Mutations in a minibinder against an Immunity protein 43 domain-containing protein

The target is an Immunity protein 43 domain-containing protein from Pseudomonadales.

Target sequence: MNFYAISQKKDVGSHLGLLDAALYDKIYENWGEVEYGYFPWYKNAPVNGGHEKMPAGMVLVGESKKYYFGARSLAEGLYAINEKFYAACVETGVHFIDVVKVDCKVNGGRTDNPIGYYAAVFKSYSPDDVIDLSSKIIGDEYGRMQSFESLMLKKKDSAVFRIDRFSPYIDTLYCTEDFKEKAEALGVLGVEFISLKESDSKGILPL

Starting binder sequence: SEQKRREVAELRRLLAEAKPYLSKLLFGRLNGQIERLAGWPDSGDPDTVYNSYVSIRNLIMMLLDDARQ

Co-folded model of the target and the binder:
Amino acid sequence: MNFYAISQKKDVGSHLGLLDAALYDKIYENWGEVEYGYFPWYKNAPVNGGHEKMPAGMVLVGESKKYYFGARSLAEGLYAINEKFYAACVETGVHFIDVVKVDCKVNGGRTDNPIGYYAAVFKSYSPDDVIDLSSKIIGDEYGRMQSFESLMLKKKDSAVFRIDRFSPYIDTLYCTEDFKEKAEALGVLGVEFISLKESDSKGILPL
Amino acid sequence: SEQKRREVAELRRLLAEAKPYLSKLLFGRLNGQIERLAGWPDSGDPDTVYNSYVSIRNLIMMLLDDARQ
């Protein structure tokens, strides 16, 4: 079974690098007065022992004029995914830890984005559970995984997932070939699929 | 822990370096993530602390790399 890393791709409505958007619990008239940044529920999750259910009514606010990207990271383990990426997830049987539909505002919150988005949390596997021993992983002096010459993955129950403790790739989503094919058939923009069978870690631009 | 304090201090320095390139929205996003990490209890999972540190650092480094182009 072939696995892929999901990498940023430049497309219409999808610039490379840090996404110029943030997730908020509602529209604010003065963003500089928002006390806890944009993730109030997220602030308490570590104290309460893990993921807290995301509230309804959140808004993704972007400074660009429009977004069409399929998936981008918002924070560690939290992604903005568009309607087409979401459909590919559902059709390939991705099991979200949590997913909520969000409003998406552009031009600094003044107008609606042309397409809809979700905030999503994906399953994250420990390296021992998902990385095959035939992989050639390069670690640091503390044994933390830093890069790979080859990454061979075991079959898991989710078509899209993360791998714990895989710096600098901690925010990289990995997927099955079935997910890749469905996403391409649906015309998902702003992502490209890097074959792990044929690639080392150098070509991946984490979402 | 002392390692977390060093990591948070590094993130604060990097955010300060990145600040001229950030809107209020993006500064708030990144600052909020750093302060969430800083507030993580010492009894918490050290892998979660490290994962959050790496994720925030990667976001700031992407910004700084973009600003250099």
């Amino acid at each position: 079974m072939n696995f892929y890393a999901i990498s940023q791709k430049k497309d219409v409505g999808s610039h490379l690098g840090l996404l110029d958007a943030a997730l908020y619990d509602k529209i604010y008239e003065n963003w500089g007065e928002v006390e806890y940044g944009y993730f109030p529920w997220y602030k308490n999750a570590p104290v309460n022992g893990g993921h807290e259910k995301m509230p309804a009514g959140m808004v993704l606010v972007g400074e660009s004029k429009k977004y069409y990207f399929g998936a981008r990271s918002l924070a560690e383990g939290l992604y903005a995914i568009n309607e087409k990426f979401y459909a590919a997830c559902v059709e390939t049987g991705v099991h979200f830890i949590d997913v909520v539909k969000v409003d998406c505002k552009v031009n600094g919150g003044r107008t609606d984005n042309p397409i809809g988005y979700y905030a999503a949390v994906f399953k994250s596997y420990s390296p021992d559970d998902v990385i095959d021993l035939s992989s050639k992983i390069i670690g640091d002096e503390y044994g933390r995984m830093q890069s790979f010459e080859s990454l061979m993955l075991k079959k898991k129950d989710s078509a899209v997932f993360r791998i714990d403790r895989f710096s600098p790739y901690i925010d990289t989503l990995y997927c099955t070939e079935d997910f890749k094919e469905k996403a391409e058939a649906l015309g998902v923009l702003g992502v490209e699929f890097i074959s792990l069978k044929e690639s080392d870690s150098k070509g991946i631009l984490p979402l | 822990s002392e390692q977390k304090r060093r990591e948070v201090a590094e993130l604060r320095r990097l955010l300060a370096e990145a600040k001229p390139y950030l809107s209020k929205l993006l500064f708030g996003r990144l600052n909020g993530q750093i302060e969430r990490l800083a507030g993580w209890p010492d009894s918490g999972d050290p892998d979660t602390v490290y994962n959050s540190y790496v994720s925030i650092r990667n976001l700031i480094m992407m910004l700084l790399d973009d600003a250099r182009q």

All structures and outcomes here are computed, so each verdict reflects a prediction and not a measurement.

The first variant changes binder Ser52 to Asp in helix 3, where the serine grazes target Glu76. Computed binding goes down from that of the starting design, which remains the reference. The variant cannot be placed reliably on the target, so repulsion between the two carboxylates is only a possible cause.

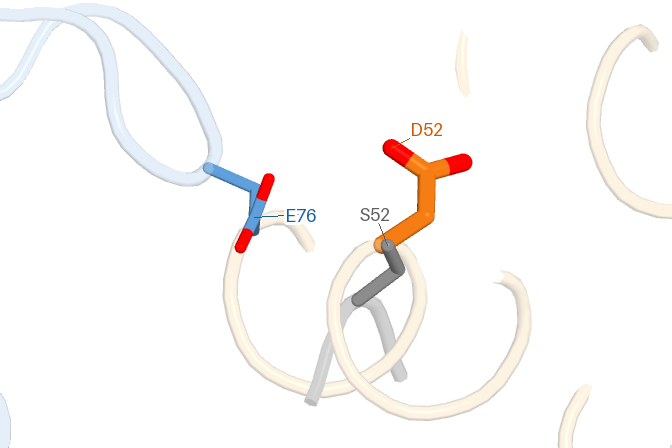
Ser52 to Asp near target Glu76, with the old side chain in gray, the new one in orange and target residues in blue. Dashes in these pictures mark polar contacts in a single prediction; a bond that most other predictions lack is treated as absent in the text.

In binder helix 2, Leu25 to Lys is paired with Arg36 to Gln. The leucine rests against target Ala21, Ala22, Val61 and Glu63, and the arginine against target Tyr42 and Lys43. Predicted affinity is about the same. Lys25 keeps only target Glu63 and Gln36 makes glancing contacts, but new hydrogen bonds from binder Gln33, Trp40 and Asp45 to the target backbone may compensate.

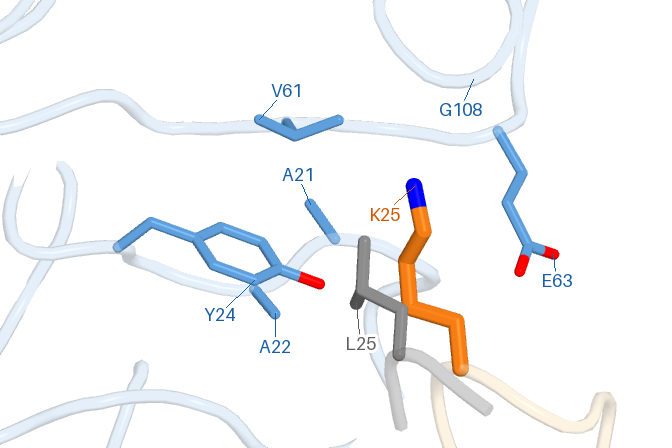
Leu25 to Lys among target Ala21, Ala22, Val61 and Glu63.

Leu30 to Arg replaces a helix 2 residue with no lasting target contact. The variant is expected to be a far weaker binder. Its position on the target is uncertain; a long, charged side chain may disrupt packing that the leucine supports within the binder.

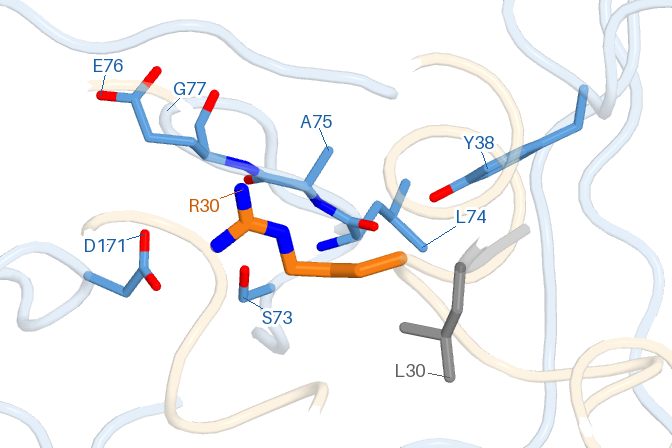
Leu30 to Arg, overlaid on the reference pose, near target Tyr38, Leu74, Ala75 and Glu76.

Leu59 to Ser shortens a helix 3 side chain that lies against target Leu18. Computed binding goes up sharply, and this variant becomes the reference. The serine only brushes that residue, which suggests that leucine crowds the spot and that a small side chain lets the surrounding helix settle better.

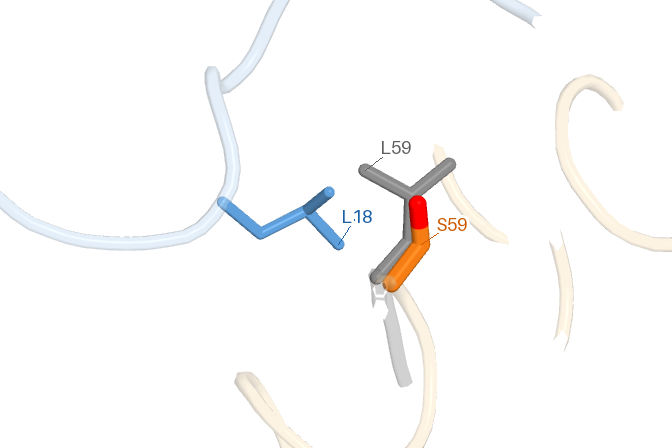
Leu59 to Ser beside target Leu18.

The next variant combines Trp40 to Leu, in a binder loop, with Ser55 to Asp in helix 3. The tryptophan covers target Ala45 and Pro46, while the serine hydrogen bonds to target Asp171 and the backbone of target Glu76. The pair is expected to reduce affinity greatly. The binder shifts, Leu40 loses touch with the target, and Asp55 meets target Pro168. Placing a carboxylate between two acidic residues is plausibly costly, though this variant cannot separate the mutations.

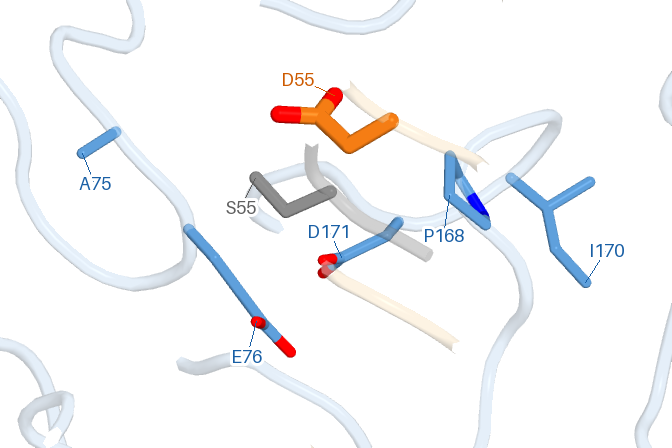
Ser55 to Asp with target Glu76, Pro168 and Asp171.

Met62 to Lys puts a charge in helix 3 where methionine lies across target Gly17 and Leu18. The result is far inferior by the score. The lysine finds no stable partner and the binder shifts, probably because this patch suits a nonpolar chain and cannot repay the cost of burying a charge.

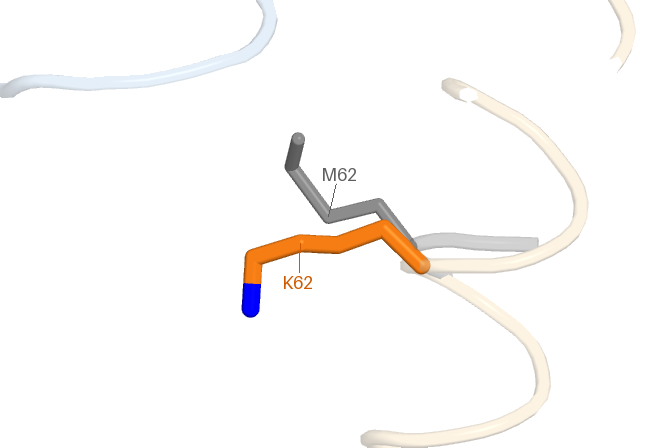
Met62 to Lys, with the reference binder overlaid on the new pose.

Gly39 to Asn, at a helix 2 position without a regular target partner, is tried together with Trp40 to Leu, which removes the ring from target Ala45 and Pro46. Computed binding is essentially unchanged. Asn39 stays unengaged and Leu40 skims target Val47. The tryptophan thus seems dispensable, pointing to binder Asp55 as the likelier cause of the earlier paired loss.

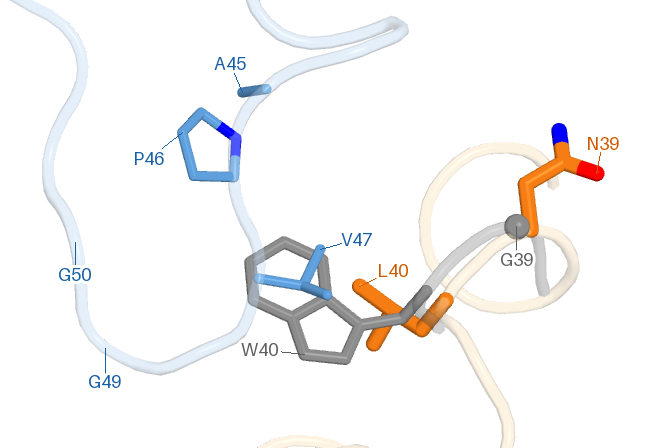
Gly39 to Asn and Trp40 to Leu near target Ala45, Pro46 and Val47.

Another variant joins Trp40 to Leu with Arg36 to Trp, replacing an arginine that in this reference leans on target Tyr42 and Pro46. It is level with the reference by the score. Trp36 lightly touches target Tyr38 and Tyr42, Leu40 grazes target Val47, and binder Tyr50 gains contact with target Ser167. The region around the two mutations appears to accept quite different side chains.

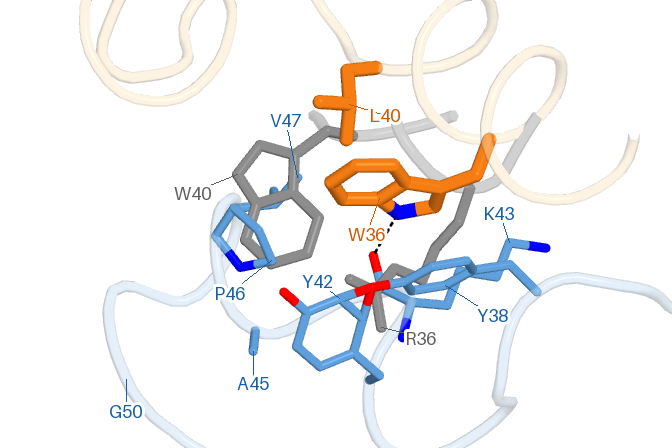
Arg36 to Trp and Trp40 to Leu near target Tyr38, Tyr42, Pro46 and Val47.

Binder Glu35 to Lys reverses a charge in helix 2, where the glutamate just reaches target Gly37. Expected affinity hardly moves. The lysine contacts target Tyr36 and forms a salt bridge with the target's own Glu35. An ion pair may gain little here if water already solvates both partners well.

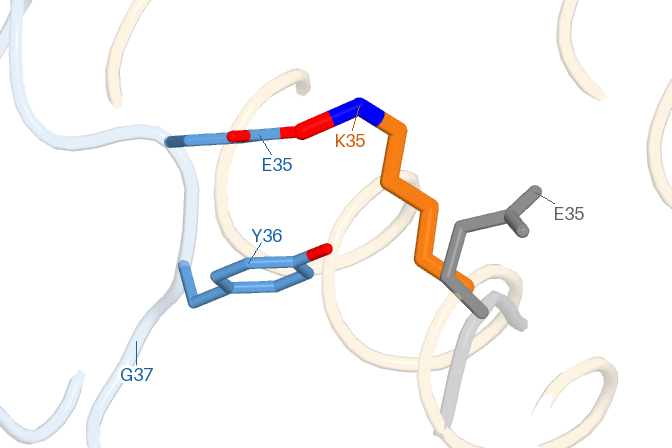
Binder Glu35 to Lys with target Glu35, Tyr36 and Gly37.

Leu25 to Phe and Ser59 to Asp alter both contacting helices. The leucine occupies the patch of target Ala21, Ala22, Val61 and Glu63, and the serine sits at the edge of target Leu18. This variant is expected to be a weaker binder. Phe25 trades target Val61 for Tyr24, Asp59 presses on target Leu18, and binder Arg29 loses its packing against target Leu74. Either the larger ring or a charge beside a nonpolar residue could be responsible.

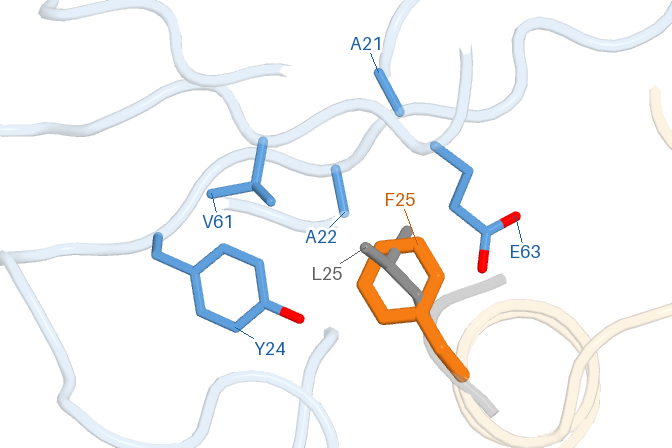
Leu25 to Phe among target Ala21, Ala22, Tyr24, Val61 and Glu63.

Arg29 to Ile replaces a helix 2 residue that hydrogen bonds to the target backbone at Leu19, Ala21, Ser73 and Leu74. Computed binding goes down steeply. Isoleucine touches target Ala21 and Ala22 but cannot make those bonds, and binder Leu25 loses target Ala21, Ala22 and Val61. The arginine probably anchors this stretch of helix, its long side chain carrying hydrogen bond donors to backbone carbonyls.

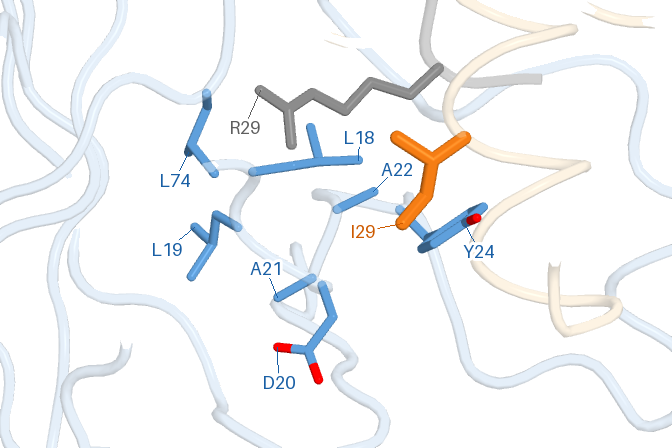
Arg29 to Ile with target Leu19, Ala21, Ala22 and Leu74.

Asp66 to Tyr changes a helix 3 residue that has no persistent contact with the target. The variant is comparable by the score. The ring reaches target Leu16, Gly17 and Leu205, but these contacts may be too peripheral to matter.

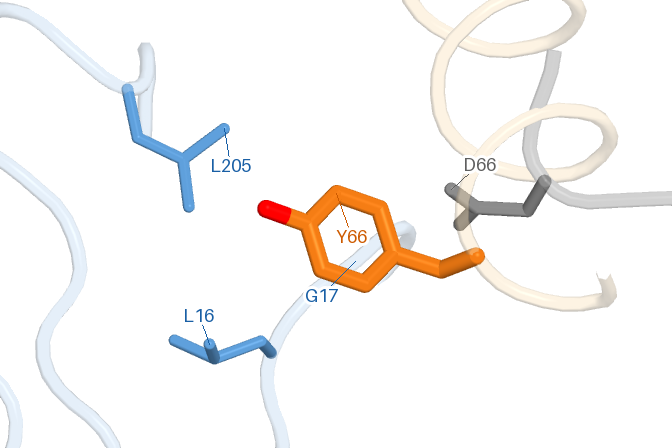
Asp66 to Tyr near target Leu16, Gly17 and Leu205.

Asn31 to Met changes a similarly unengaged residue in helix 2. Computed binding holds steady. Methionine now lies against target Tyr36, so again an added contact brings no evident benefit. The reference still carries only Leu59 to Ser.

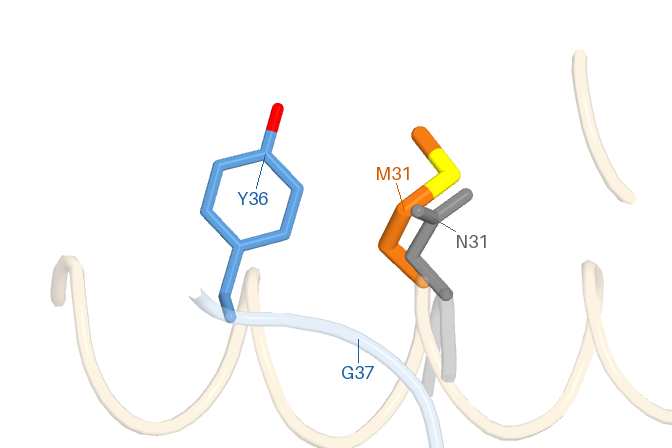
Asn31 to Met near target Tyr36 and Gly37.

Gly44 to Val, in a binder loop, accompanies Asn51 to Tyr in helix 3. The glycine has no regular partner, while the asparagine touches target Glu76 and Ile170. Together the mutations are expected to enhance affinity, and both enter the reference. Val44 meets target Val47, Tyr51 spreads over target Arg165, Ser167 and Ile170, and binder Trp40 gains a hydrogen bond to the backbone of target Lys43. Fuller packing at either site could explain the gain.

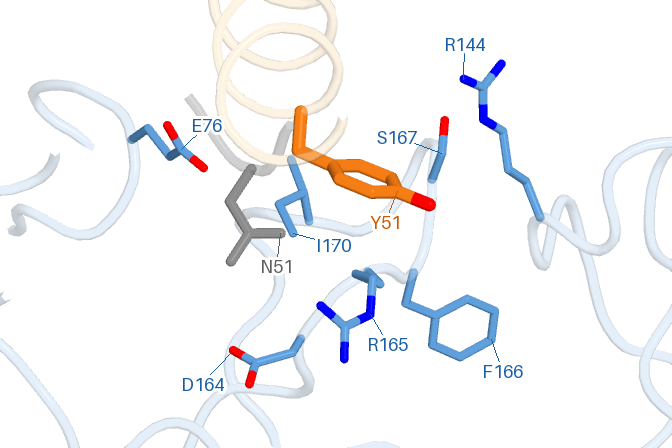
Asn51 to Tyr with target Glu76, Arg165, Ser167 and Ile170.

Tyr51 to Ile takes that ring away from target Arg165, Ser167 and Ile170. The mutation is expected to reduce affinity markedly. Isoleucine contacts target Arg144 instead, and hydrogen bonds vanish between binder Ser55 and target Asp171 and between binder Asn58 and the backbone of target Pro168. Tyrosine seems to seat helix 3 in a way that a shorter, branched side chain cannot.

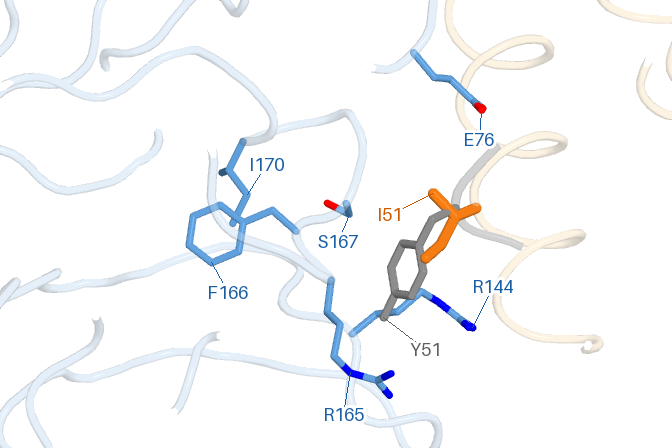
Tyr51 to Ile with target Arg144, Arg165, Ser167 and Ile170.

Leu26 to Tyr in helix 2 is combined with Ser52 to Lys in helix 3. The leucine contacts target Leu18 and Asp20, and the serine now hydrogen bonds to target Glu76. The variant is far inferior by the score. With no dependable model of the complex, the cause stays open, although both variants that put a larger, charged residue at binder position 52 fare poorly, whichever the sign.

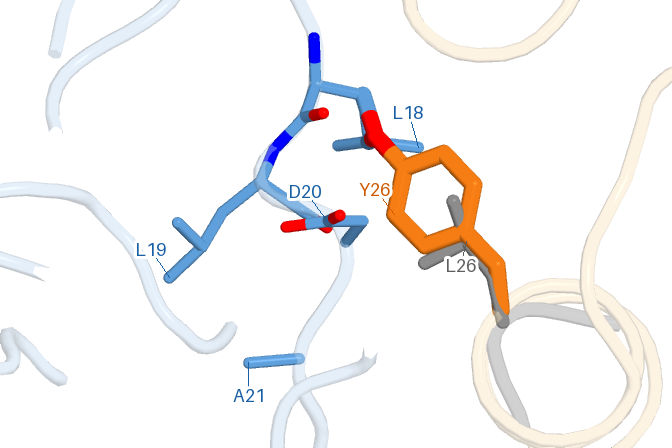
Leu26 to Tyr near target Leu18 and Asp20.

Leu25 to Trp enlarges the binder side chain that sits on target Ala21, Ala22, Val61 and Glu63. Computed binding goes down. The indole reaches further, to target residues including Tyr24, Trp31 and Gly108, and hydrogen bonds to target Glu63, but leaves target Ala22. These broader contacts do not explain the loss, though the ring may be too bulky to fit comfortably.

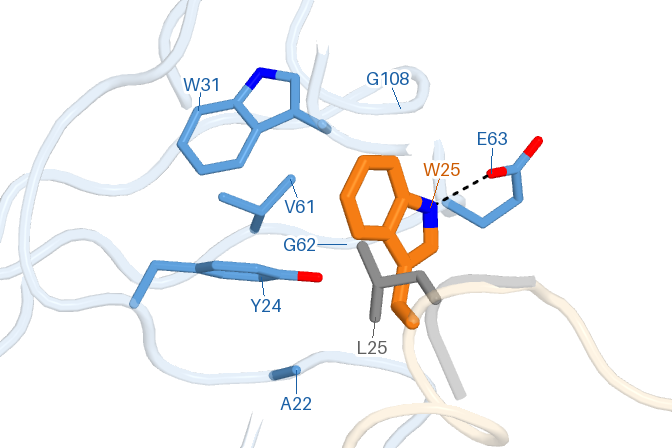
Leu25 to Trp among target Ala22, Tyr24, Trp31, Val61 and Glu63.

Leu63 to Val trims a helix 3 residue that rests on target Leu18. The variant is expected to be a stronger binder and becomes the reference. Valine keeps the contact, and binder Ser59 now settles against the same residue. As at position 59, less bulk probably allows a closer fit.

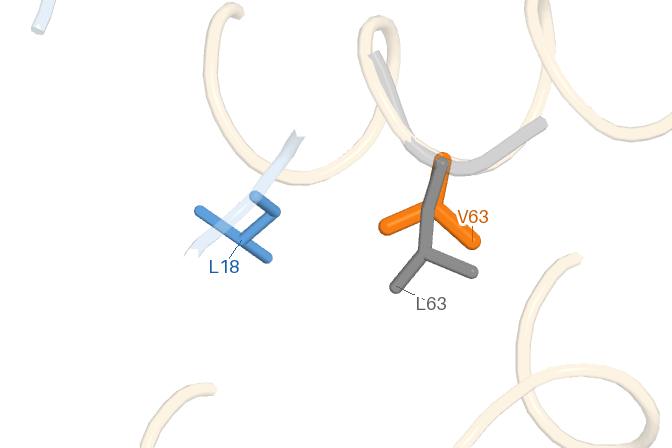
Leu63 to Val beside target Leu18.

This variant is the best of the series, carrying Gly44 to Val, Asn51 to Tyr, Leu59 to Ser and Leu63 to Val. It is far superior to the starting design by the score, and its interface is predicted with confidence.

Final binder sequence: SEQKRREVAELRRLLAEAKPYLSKLLFGRLNGQIERLAGWPDSVDPDTVYYSYVSIRNSIMMVLDDARQ

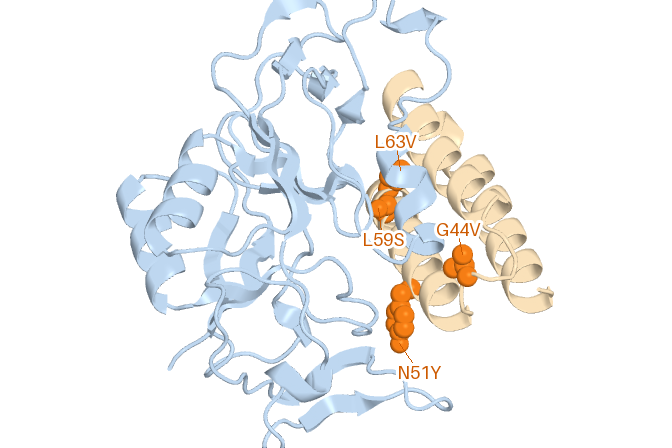
The final complex, with the target in pale blue, the binder in pale orange and the side chains that differ from the start as orange spheres.

In binder helix 2, the predictions favor arginine at position 29 to bond with the target backbone, and leucine over a large aromatic residue at 25. They also favor keeping Leu30 and, less certainly, Leu26. In helix 3 they favor tyrosine at 51 against target Arg165, Ser167 and Ile170, and small, neutral hydrogen bonding residues at 52 and 55 facing target Glu76 and Asp171. Around target Leu18, the preferred binder residues are a small serine at 59, a nonpolar methionine at 62 and a compact valine at 63.

The predictions disfavor arginine at binder position 30, lysine at 62, aspartate at 52 and probably at 55, and excess bulk at 59 and 63. Positions 36 and 40 tolerate change, while added contacts from 31, 35 and 66 leave computed binding about the same. In these models, the target rewards a close fit at the center of the interface more than added contact at its rim.